# Side-chain chemistry at a nanobody–dehydratase interface

An exposed β-sheet poses a mixed chemical problem: a binder must cover its aromatic and aliphatic side chains without stranding the neighbouring charges away from water. The site considered here, on the putative pterin-4-alpha-carbinolamine dehydratase of Litorimonas taeanensis, combines such strands with an acidic loop.

Target sequence: METLNPKDVAQDLDGWTGGDDFITKVFRFDDFAQAFGWMTQIAIIADKMDHHPEWFNVYNRVDVTLTTHDAGGVTEKDVTLAKAMEKAAT

Starting nanobody: DVQLVESGGGSVQAGGSLRLSCAASGKTYYLAMYGWFRQAPGKEREGVAAGFTYNNRMYYADSVKGRFTVSLDNAENTVYLQMNSLKPEDTALYYCAAADEITAGFFREGKYDYWGQGTQVTVSS

In silico complex, binder last:
Amino acid sequence: METLNPKDVAQDLDGWTGGDDFITKVFRFDDFAQAFGWMTQIAIIADKMDHHPEWFNVYNRVDVTLTTHDAGGVTEKDVTLAKAMEKAAT
Amino acid sequence: DVQLVESGGGSVQAGGSLRLSCAASGKTYYLAMYGWFRQAPGKEREGVAAGFTYNNRMYYADSVKGRFTVSLDNAENTVYLQMNSLKPEDTALYYCAAADEITAGFFREGKYDYWGQGTQVTVSS
């Protein structure tokens, strides 16, 4: 399973930041219902992919970290999920 | 409404180790991010390590990777910086910082809301 450079991946995803072996972004919504609704949409996609985010929600904010633990870094699965997160947030 | 207090600084021979502590008090529940910064004499302050409170994912400056480790004790509201294989170049005043929000830049000082007073680390040859 091929790992990608997190900083390079983050540059291509607009608004994401690359850590050592992960990518991260903060999503903000109008209120809790919008944030949680978005999380529910992503949860369905993540379940289908069998690939899940590390995330934290408080009110209208969702902090997201994506990494592939089995690969020890960022993979195309993380990129795919990040793009789904962006599409659902628009 | 968050106070940070560093401790554990001191003098050590090159190759030695030190463990810094940063105790957080006040309204710490909402802290999202913490960081360690340092300022050597005559230089600008620079980022050393940063991490997220919710998942403990870490980002390290290249100059300290493999030598420094950050850990978080949420029960004690304390952040640690374990510094191993210390070099004279690591001599600096070390600051703990924290933020209410995760920032796009791990080491952007202006994005950190709370700062400690600093603790001195001196590494002799």
């Amino acid at each position: 399973m091929e790992t990608l450079n997190p900083k390079d991946v983050a540059q291509d995803l607009d608004g994401w930041t690359g850590g050592d072996d992960f990518i991260t972004k903060v999503f903000r919504f109008d209120d809790f219902a919008q944030a949680f609704g978005w999380m529910t949409q992503i949860a369905i996609i993540a379940d289908k992919m069998d690939h899940h985010p590390e995330w934290f929600n408080v009110y209208n904010r969702v902090d997201v970290t994506l990494t592939t633990h089995d690969a020890g870094g960022v993979t195309e699965k993380d990129v795919t999920l990040a793009k789904a997160m962006e599409k659902a947030a628009t | 409404d968050v106070q940070l207090v560093e401790s554990g600084g001191g003098s050590v021979q090159a190759g030695g180790s030190l463990r810094l502590s940063c105790a957080a008090s006040g309204k710490t529940y909402y802290l999202a991010m913490y960081g360690w910064f340092r300022q050597a004499p005559g230089k600008e302050r620079e980022g050393v390590a940063a991490g997220f409170t919710y998942n403990n994912r870490m980002y390290y400056a290249d100059s300290v990777k493999g030598r420094f480790t950050v850990s978080l004790d949420n029960a004690e509201n304390t952040v640690y910086l374990q510094m191993n294989s210390l070099k004279p170049e690591d001599t600096a005043l070390y600051y703990c910082a924290a933020a209410d929000e995760i920032t796009a830049g791990f080491f952007r000082e202006g994005k950190y809301d709370y700062w400690g007073q600093g603790t001195q680390v001196t590494v002799s040859s």

All structures and binding effects are computed rather than measured, and are best read as plausible estimates. Numbering is sequential along each chain, not by an antibody scheme. Mutations always refer to the binder, and each variant is built from and compared with the reference, the best design so far.

## CDR3 and the acidic loop

Variant 1, p.Asp100Glu with p.Phe106Tyr, reads as a predicted gain for binding. Binder Asp100 only grazes target Arg61, whereas Glu100 engages it in a backbone hydrogen bond. Binder Phe106 lies against target Thr17, Gly19 and Phe22; Tyr106 keeps the Phe22 contact and hydrogen-bonds to target Asp20, as suits a hydroxyl beside an acidic loop. The pose shifts, adding a backbone hydrogen bond between binder Tyr30 and target Arg61 while costing some CDR2 hydrogen bonds to target Thr65. Neither mutation can be credited alone, and both enter the reference.

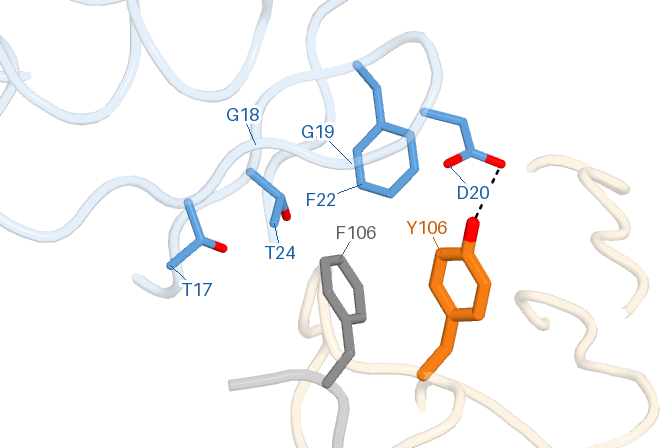
Binder p.Phe106Tyr near target Thr17, Gly19, Asp20 and Phe22, with the old side chain gray, the new one orange and target residues blue. The close-ups each come from a single predicted structure, whose polar contacts are dashed; the text counts only contacts that most of the models share.

## CDR2 aromatics and their surroundings

Variant 2, p.Leu31Phe with p.Tyr54Trp, seemingly has lower predicted affinity than the reference. Binder Trp54 covers target Glu54, Trp55, Phe56 and Asp63 as tyrosine does, but lacks its hydrogen bond to target Thr65. Binder Leu31 brushes target Phe56, while Phe31 finds no lasting partner, and binder Tyr30 and Ala32 lose existing contacts. The added bulk may displace CDR1, and the pair is discarded.

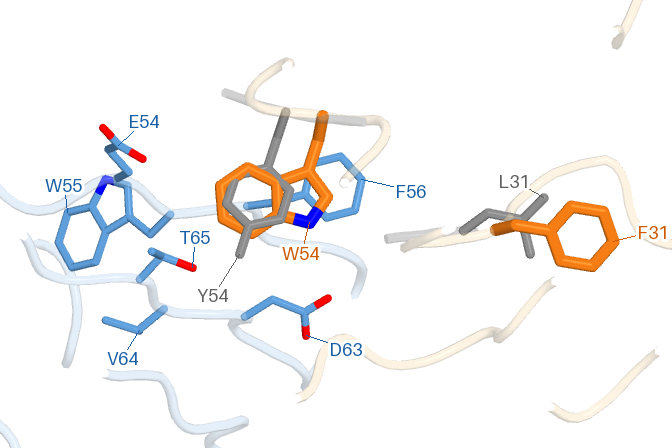
Binder p.Tyr54Trp and p.Leu31Phe, with target Glu54, Trp55, Phe56 and Thr65.

Variant 3 models p.Tyr54Leu alone, which appears to impair binding severely. The tyrosine ring spans target Glu54 to Phe56 and Asp63, but with leucine the binder cannot be placed reliably. A branched aliphatic group is probably a poor substitute for a flat ring across these strands. The reference stands.

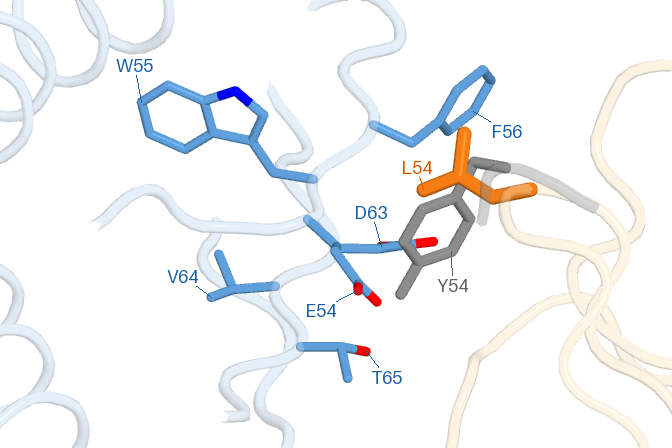
Binder p.Tyr54Leu, with target Glu54, Trp55, Phe56 and Asp63.

Computed for variant 4, p.Tyr59Phe with p.Tyr106Phe, is much weaker binding. In the reference, binder Tyr59 and Tyr106 both touch target Phe22 and hydrogen-bond to target Asp21 and Asp20, respectively. Removing both hydroxyls leaves no dependable complex, suggesting that at least one helps to locate the acidic loop. Both tyrosines stay.

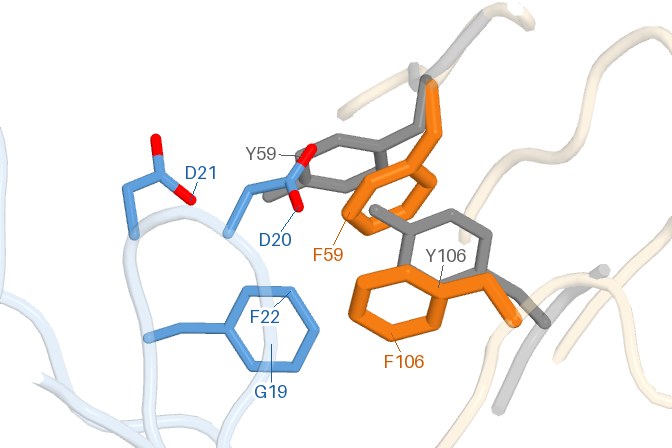
Binder p.Tyr59Phe and p.Tyr106Phe, overlaid on the earlier pose, with target Gly19, Asp20, Asp21 and Phe22.

With p.Tyr54Phe, variant 5, affinity is expected to increase. Binder Phe54 still rests on target Glu54, Trp55 and Phe56, although the contact with target Asp63 and the hydrogen bond to Thr65 disappear. Binder Arg57 and Glu101 gain packing against target Glu54 and Arg61, respectively. A hydroxyl must shed water to enter an interface, and this one may not recover the cost through its hydrogen bond. Phe54 is carried forward.

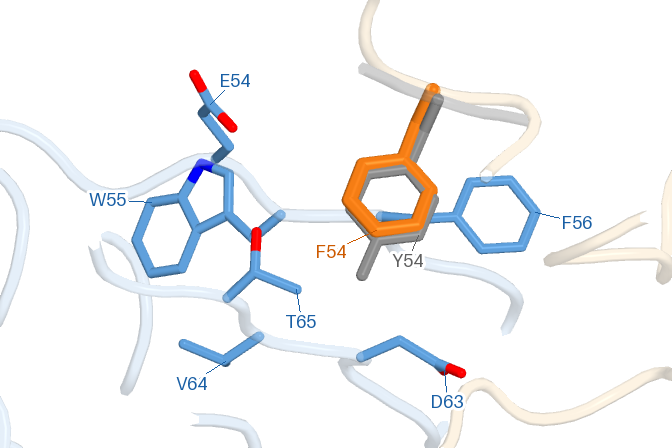
Binder p.Tyr54Phe, with target Glu54, Trp55, Phe56 and Thr65.

## The strand face and the CDR1 rim

Swapping in p.Arg57Pro and p.Glu101Met makes variant 6 a far weaker binder in the prediction, without a credible pose. The mutations remove the salt bridges from binder Arg57 to target Glu54 and from binder Glu101 to target Arg28. Proline may also distort the CDR2 backbone, so lost charge is only one possible cause. Neither mutation is kept.

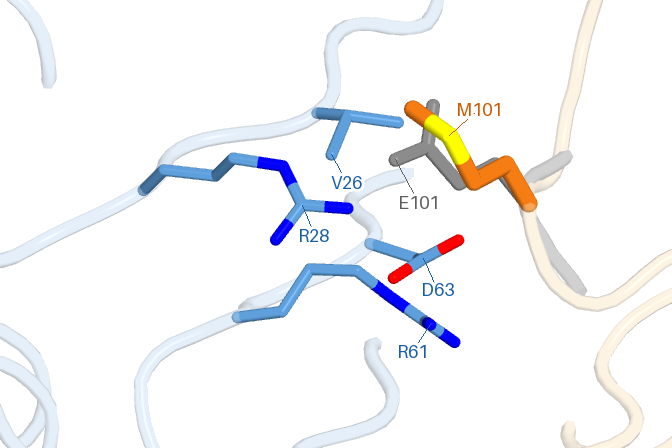
Binder p.Glu101Met, overlaid on the earlier pose, with target Val26, Arg28 and Arg61.

Variant 7, p.Tyr29Asp with p.Phe54Tyr, amounts to a large predicted loss for binding and is dropped. In the reference, binder Tyr29 only skims target Phe56, while binder Phe54 lies across the strands. The variant's placement is uncertain. The restored hydroxyl reverses a favorable change, but the contacts do not explain the size of the loss.

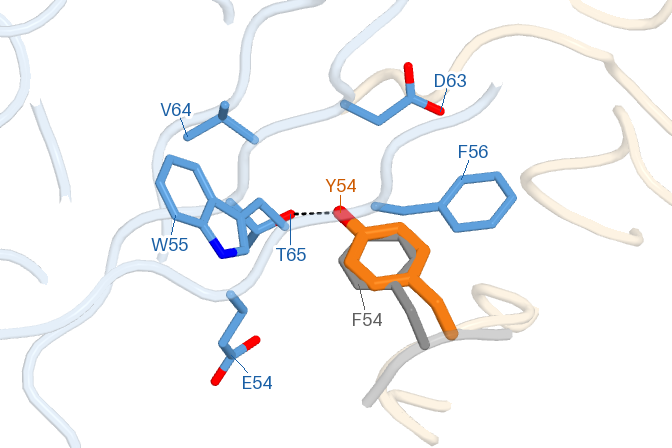
Binder p.Phe54Tyr, with target Glu54, Trp55, Phe56 and Thr65.

For variant 8, p.Phe52Leu with p.Ile102Met, modelled affinity seems far lower than that of the reference. Binder Phe52 ordinarily bridges target Phe22 and Thr65, and binder Ile102 sits against target Asp63 and Thr65, with a backbone hydrogen bond to Asp63. No trustworthy pose emerges, perhaps because this packing depends on the ring, the β-branched side chain or both. The reference is unchanged.

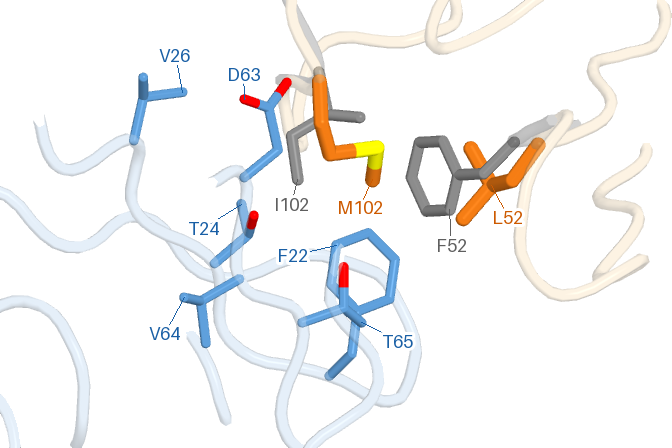
Binder p.Ile102Met and p.Phe52Leu, with target Phe22, Val26, Asp63 and Thr65.

Modelled in variant 9 are p.Tyr29Asp and p.Thr103Ser, which appear to enhance binding. Both positions remain peripheral: binder residue 29 grazes target Phe56 and now Val58, and binder Ser103, like threonine, just reaches target Thr24. Binder Ile102 gains packing against target Val64, but the contacts otherwise offer little explanation. Both mutations join the reference.

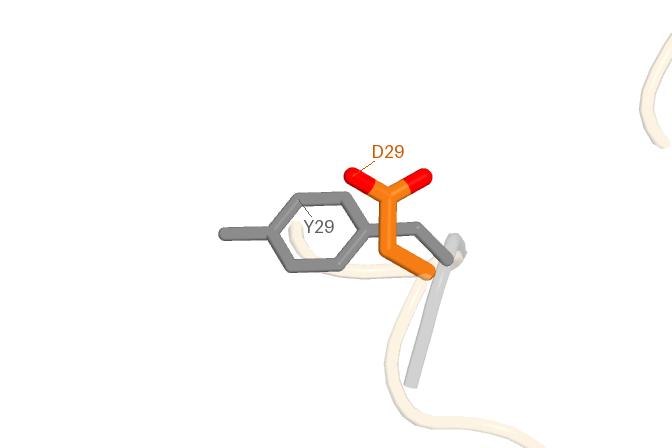
Binder p.Tyr29Asp, with no target residue close enough to be drawn.

For variant 10, p.Ala32Asn with p.Phe54Tyr, the computed result is much weaker binding. Binder Ala32 and Phe54 both meet target Phe56 in the reference, and the variant has no well-defined pose. Added polar bulk around that ring may be hard to accommodate, though the two effects cannot be separated. Both mutations are rejected.

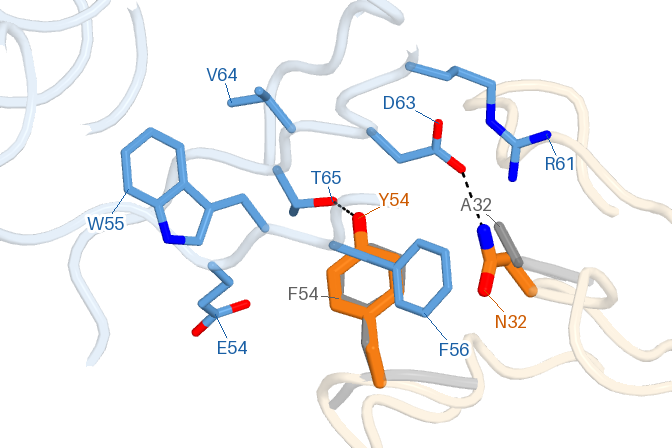
Binder p.Phe54Tyr and p.Ala32Asn, with target Phe56, Arg61, Asp63 and Thr65.

Given p.Asp29Tyr and p.Phe54Tyr, variant 11, affinity is predicted to decrease. Binder residue 29 stays at the margin of target Phe56 and Val58. Binder Tyr54 regains its hydrogen bond to target Thr65, but binder Phe52 loses contact with that threonine, as does binder Ile102 with target Val64. The hydrogen bond may thus come at the expense of nearby packing. Asp29 and Phe54 remain in the reference.

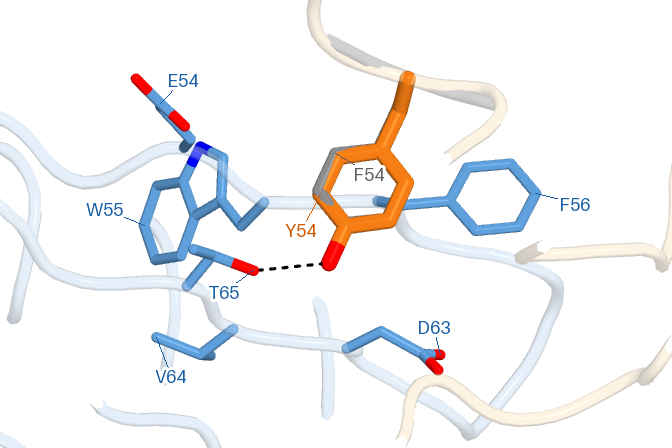
Binder p.Phe54Tyr, with target Phe56, Asp63, Val64 and Thr65.

Introducing p.Ala32Gly and p.Tyr34Phe is expected to leave variant 12 a stronger binder. Binder Ala32 presses against target Phe56, whereas Gly32 only lightly approaches target Phe56, Arg61 and Asp63. Binder residue 34 has no persistent target contact in either form, and binder Ile102 loses its contact with target Val64. These contacts do not account for the gain, which might arise within the nanobody's own loops. Both mutations are adopted.

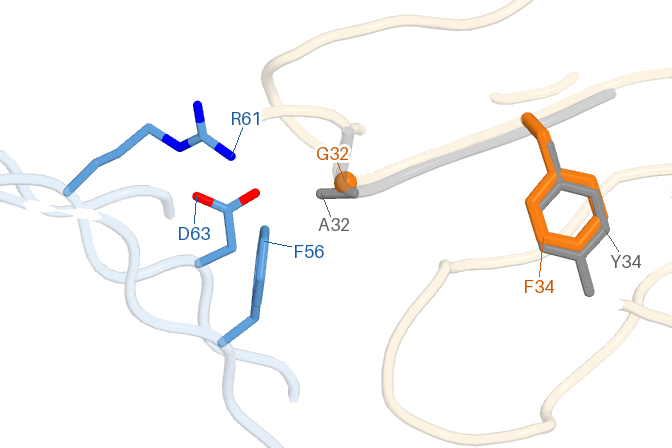
Binder p.Ala32Gly and p.Tyr34Phe, with target Phe56, Arg61 and Asp63.

## The charged flanks and the surface around target Phe22

Variant 13, p.Arg57Ile with p.Tyr106Phe, represents a large predicted loss for binding, with no reliable pose. Isoleucine cannot reproduce the salt bridge from binder Arg57 to target Glu54. In this reference, binder Tyr106 contacts target Phe22 without its earlier hydrogen bond, which makes the arginine the likelier cause, although it is not isolated. Neither mutation is retained.

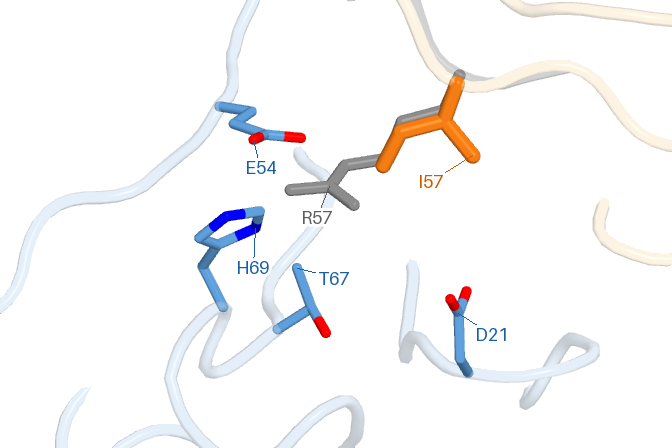
Binder p.Arg57Ile, overlaid on the earlier pose, with target Asp21, Glu54, Thr67 and His69.

Variant 14, p.Asp29Ile with p.Ala104His, apparently falls far below the reference in computed affinity and is set aside. Binder Asp29 is peripheral, but binder Ala104 nestles against target Thr17, Gly18 and Phe22. The variant's bound arrangement is unresolved; an imidazole may be too large to sit so near the target's loop backbone.

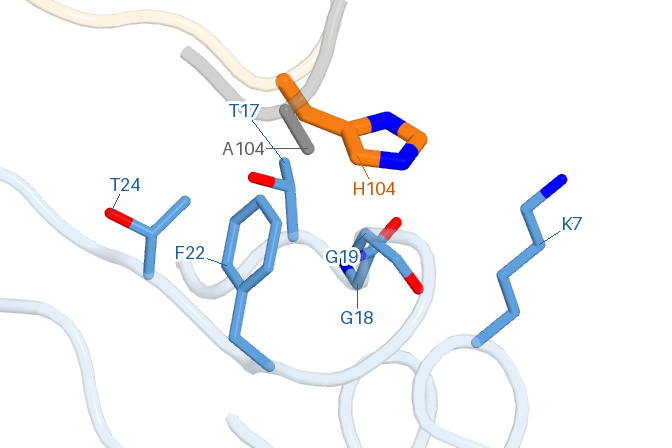
Binder p.Ala104His, with target Thr17, Gly18, Gly19 and Phe22.

Variant 15 models p.Glu101Tyr, which appears to impair binding greatly. Binder Glu101 lies against target Val26 and pairs with target Arg28. Tyrosine removes the charge and adds bulk, and no convincing complex results. The loss belongs to this position alone, plausibly through the missing salt bridge, and glutamate stays.

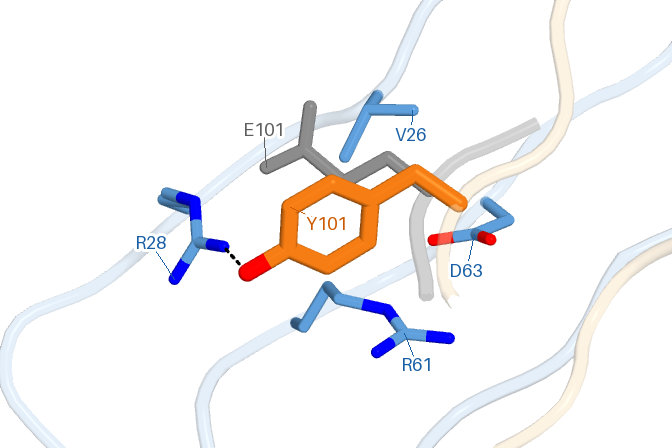
Binder p.Glu101Tyr, with target Val26, Arg28 and Arg61.

Computation gives much weaker binding for variant 16, p.Phe54Tyr with p.Asn55Ser. Binder Tyr54 keeps the ring contacts and hydrogen-bonds to target Thr65. Binder Ser55 preserves asparagine's hydrogen bond to target Glu54 but not its packing. Although binder Tyr106 regains its bond to target Asp20, binder Phe52 and Arg57 lose packing against target Thr65 and Glu54, respectively, and binder Ile102 loses its backbone hydrogen bond to target Asp63. The new bonds seem not to offset a looser fit, and the reference stands.

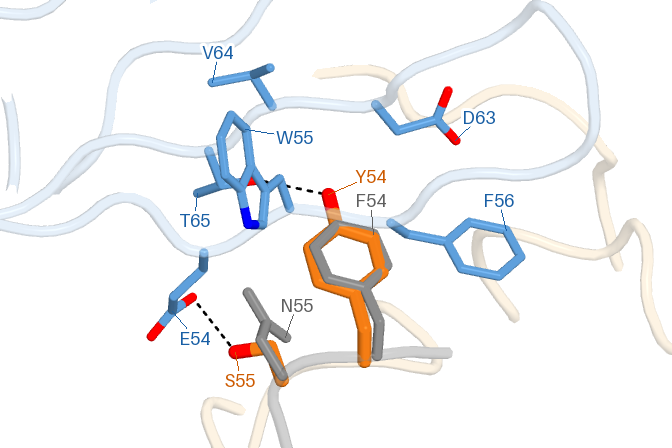
Binder p.Phe54Tyr and p.Asn55Ser, with target Glu54, Phe56, Asp63 and Thr65.

With p.Phe52Ile and p.Phe54Tyr, variant 17, affinity is expected to fall sharply, and the pose is indeterminate. The binder loses the ring that spans target Phe22 and Thr65, while its ring over target Phe56 regains a hydroxyl. As in variant 8, an aliphatic residue may fit poorly at position 52, but a second mutation again clouds that inference. The pair is not kept.

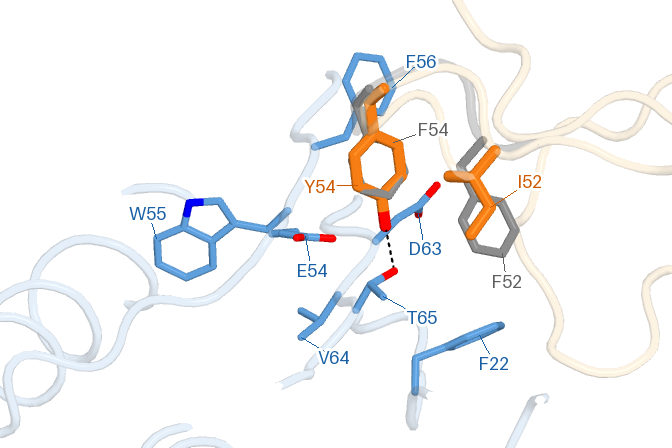
Binder p.Phe54Tyr and p.Phe52Ile, with target Phe22, Glu54, Phe56 and Thr65.

Substituting p.Asn55Ser and p.Ala104Leu leaves variant 18 a far weaker predicted binder, with no secure placement. Serine shortens the side chain facing target Glu54, while leucine may crowd target Thr17, Gly18 and Phe22, as proposed for histidine. Binder Asn55 and Ala104 are retained.

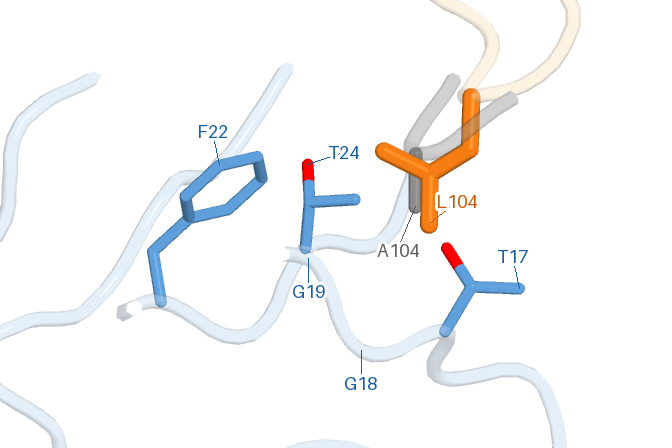
Binder p.Ala104Leu, with target Thr17, Gly18 and Phe22.

Variant 19, p.Tyr59Leu with p.Ala104Gly, registers as a large predicted loss for binding. Binder Leu59 touches target Gly19 and Asp20 but lacks tyrosine's contact with target Phe22 and hydrogen bond to Asp21. Binder Gly104 trades alanine's packing for a backbone hydrogen bond to target Thr17. The pose shifts: CDR2 finds some new contacts, but binder Tyr30 disengages from target Val58 and Arg61, and binder Phe52 from target Thr65. The smaller side chains may let the binder slide, and neither is adopted.

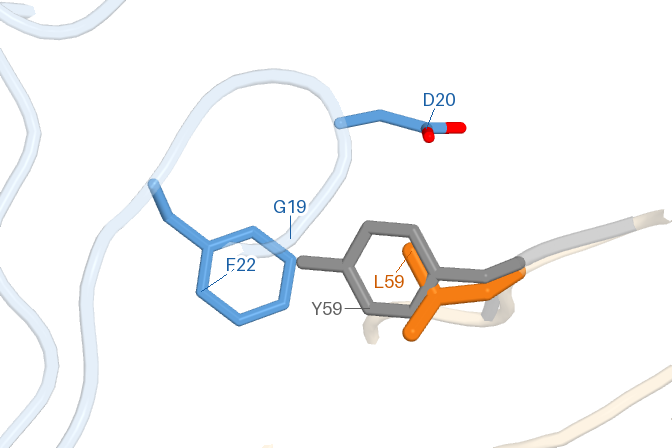
Binder p.Tyr59Leu, with the old binder overlaid on the new pose, near target Gly19, Asp20 and Phe22.

## The whole interface

The best design is variant 12, whose predicted binding is far better than that of the starting nanobody and whose interface is modelled with confidence. It carries p.Tyr29Asp, p.Ala32Gly, p.Tyr34Phe, p.Tyr54Phe, p.Asp100Glu, p.Thr103Ser and p.Phe106Tyr.

Final sequence: DVQLVESGGGSVQAGGSLRLSCAASGKTDYLGMFGWFRQAPGKEREGVAAGFTFNNRMYYADSVKGRFTVSLDNAENTVYLQMNSLKPEDTALYYCAAAEEISAGYFREGKYDYWGQGTQVTVSS

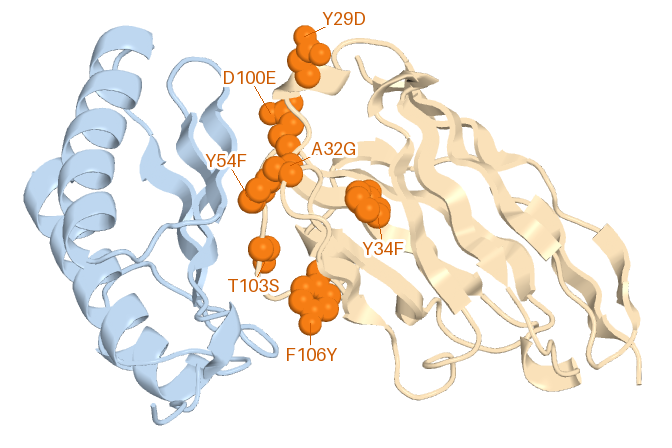
The final complex, with the target pale blue, the binder pale orange and side chains that differ from the start as orange spheres.

The predictions favor an aromatic centre flanked by complementary charges. Binder position 54 prefers phenylalanine over tyrosine or leucine against target Glu54 to Phe56, and position 101 prefers glutamate over tyrosine beside target Arg28. These two preferences rest on single mutations.

Paired mutations suggest the rest. Binder Phe52, Tyr59 and Tyr106 supply rings around target Phe22, with a hydroxyl available to the acidic loop. Binder Asn55 and Arg57 give target Glu54 a hydrogen bond and a countercharge, and a small alanine suits position 104. Binder Tyr30, Glu100 and Ile102 hold target Arg61 and Asp63 through backbone hydrogen bonds, while the lightly engaged binder positions 29, 32, 34 and 103 offer some room for adjustment.

The predictions disfavor removing either salt bridge, replacing interface rings with aliphatic groups, enlarging binder position 104, and adding a hydroxyl at binder position 54, even when it forms a hydrogen bond.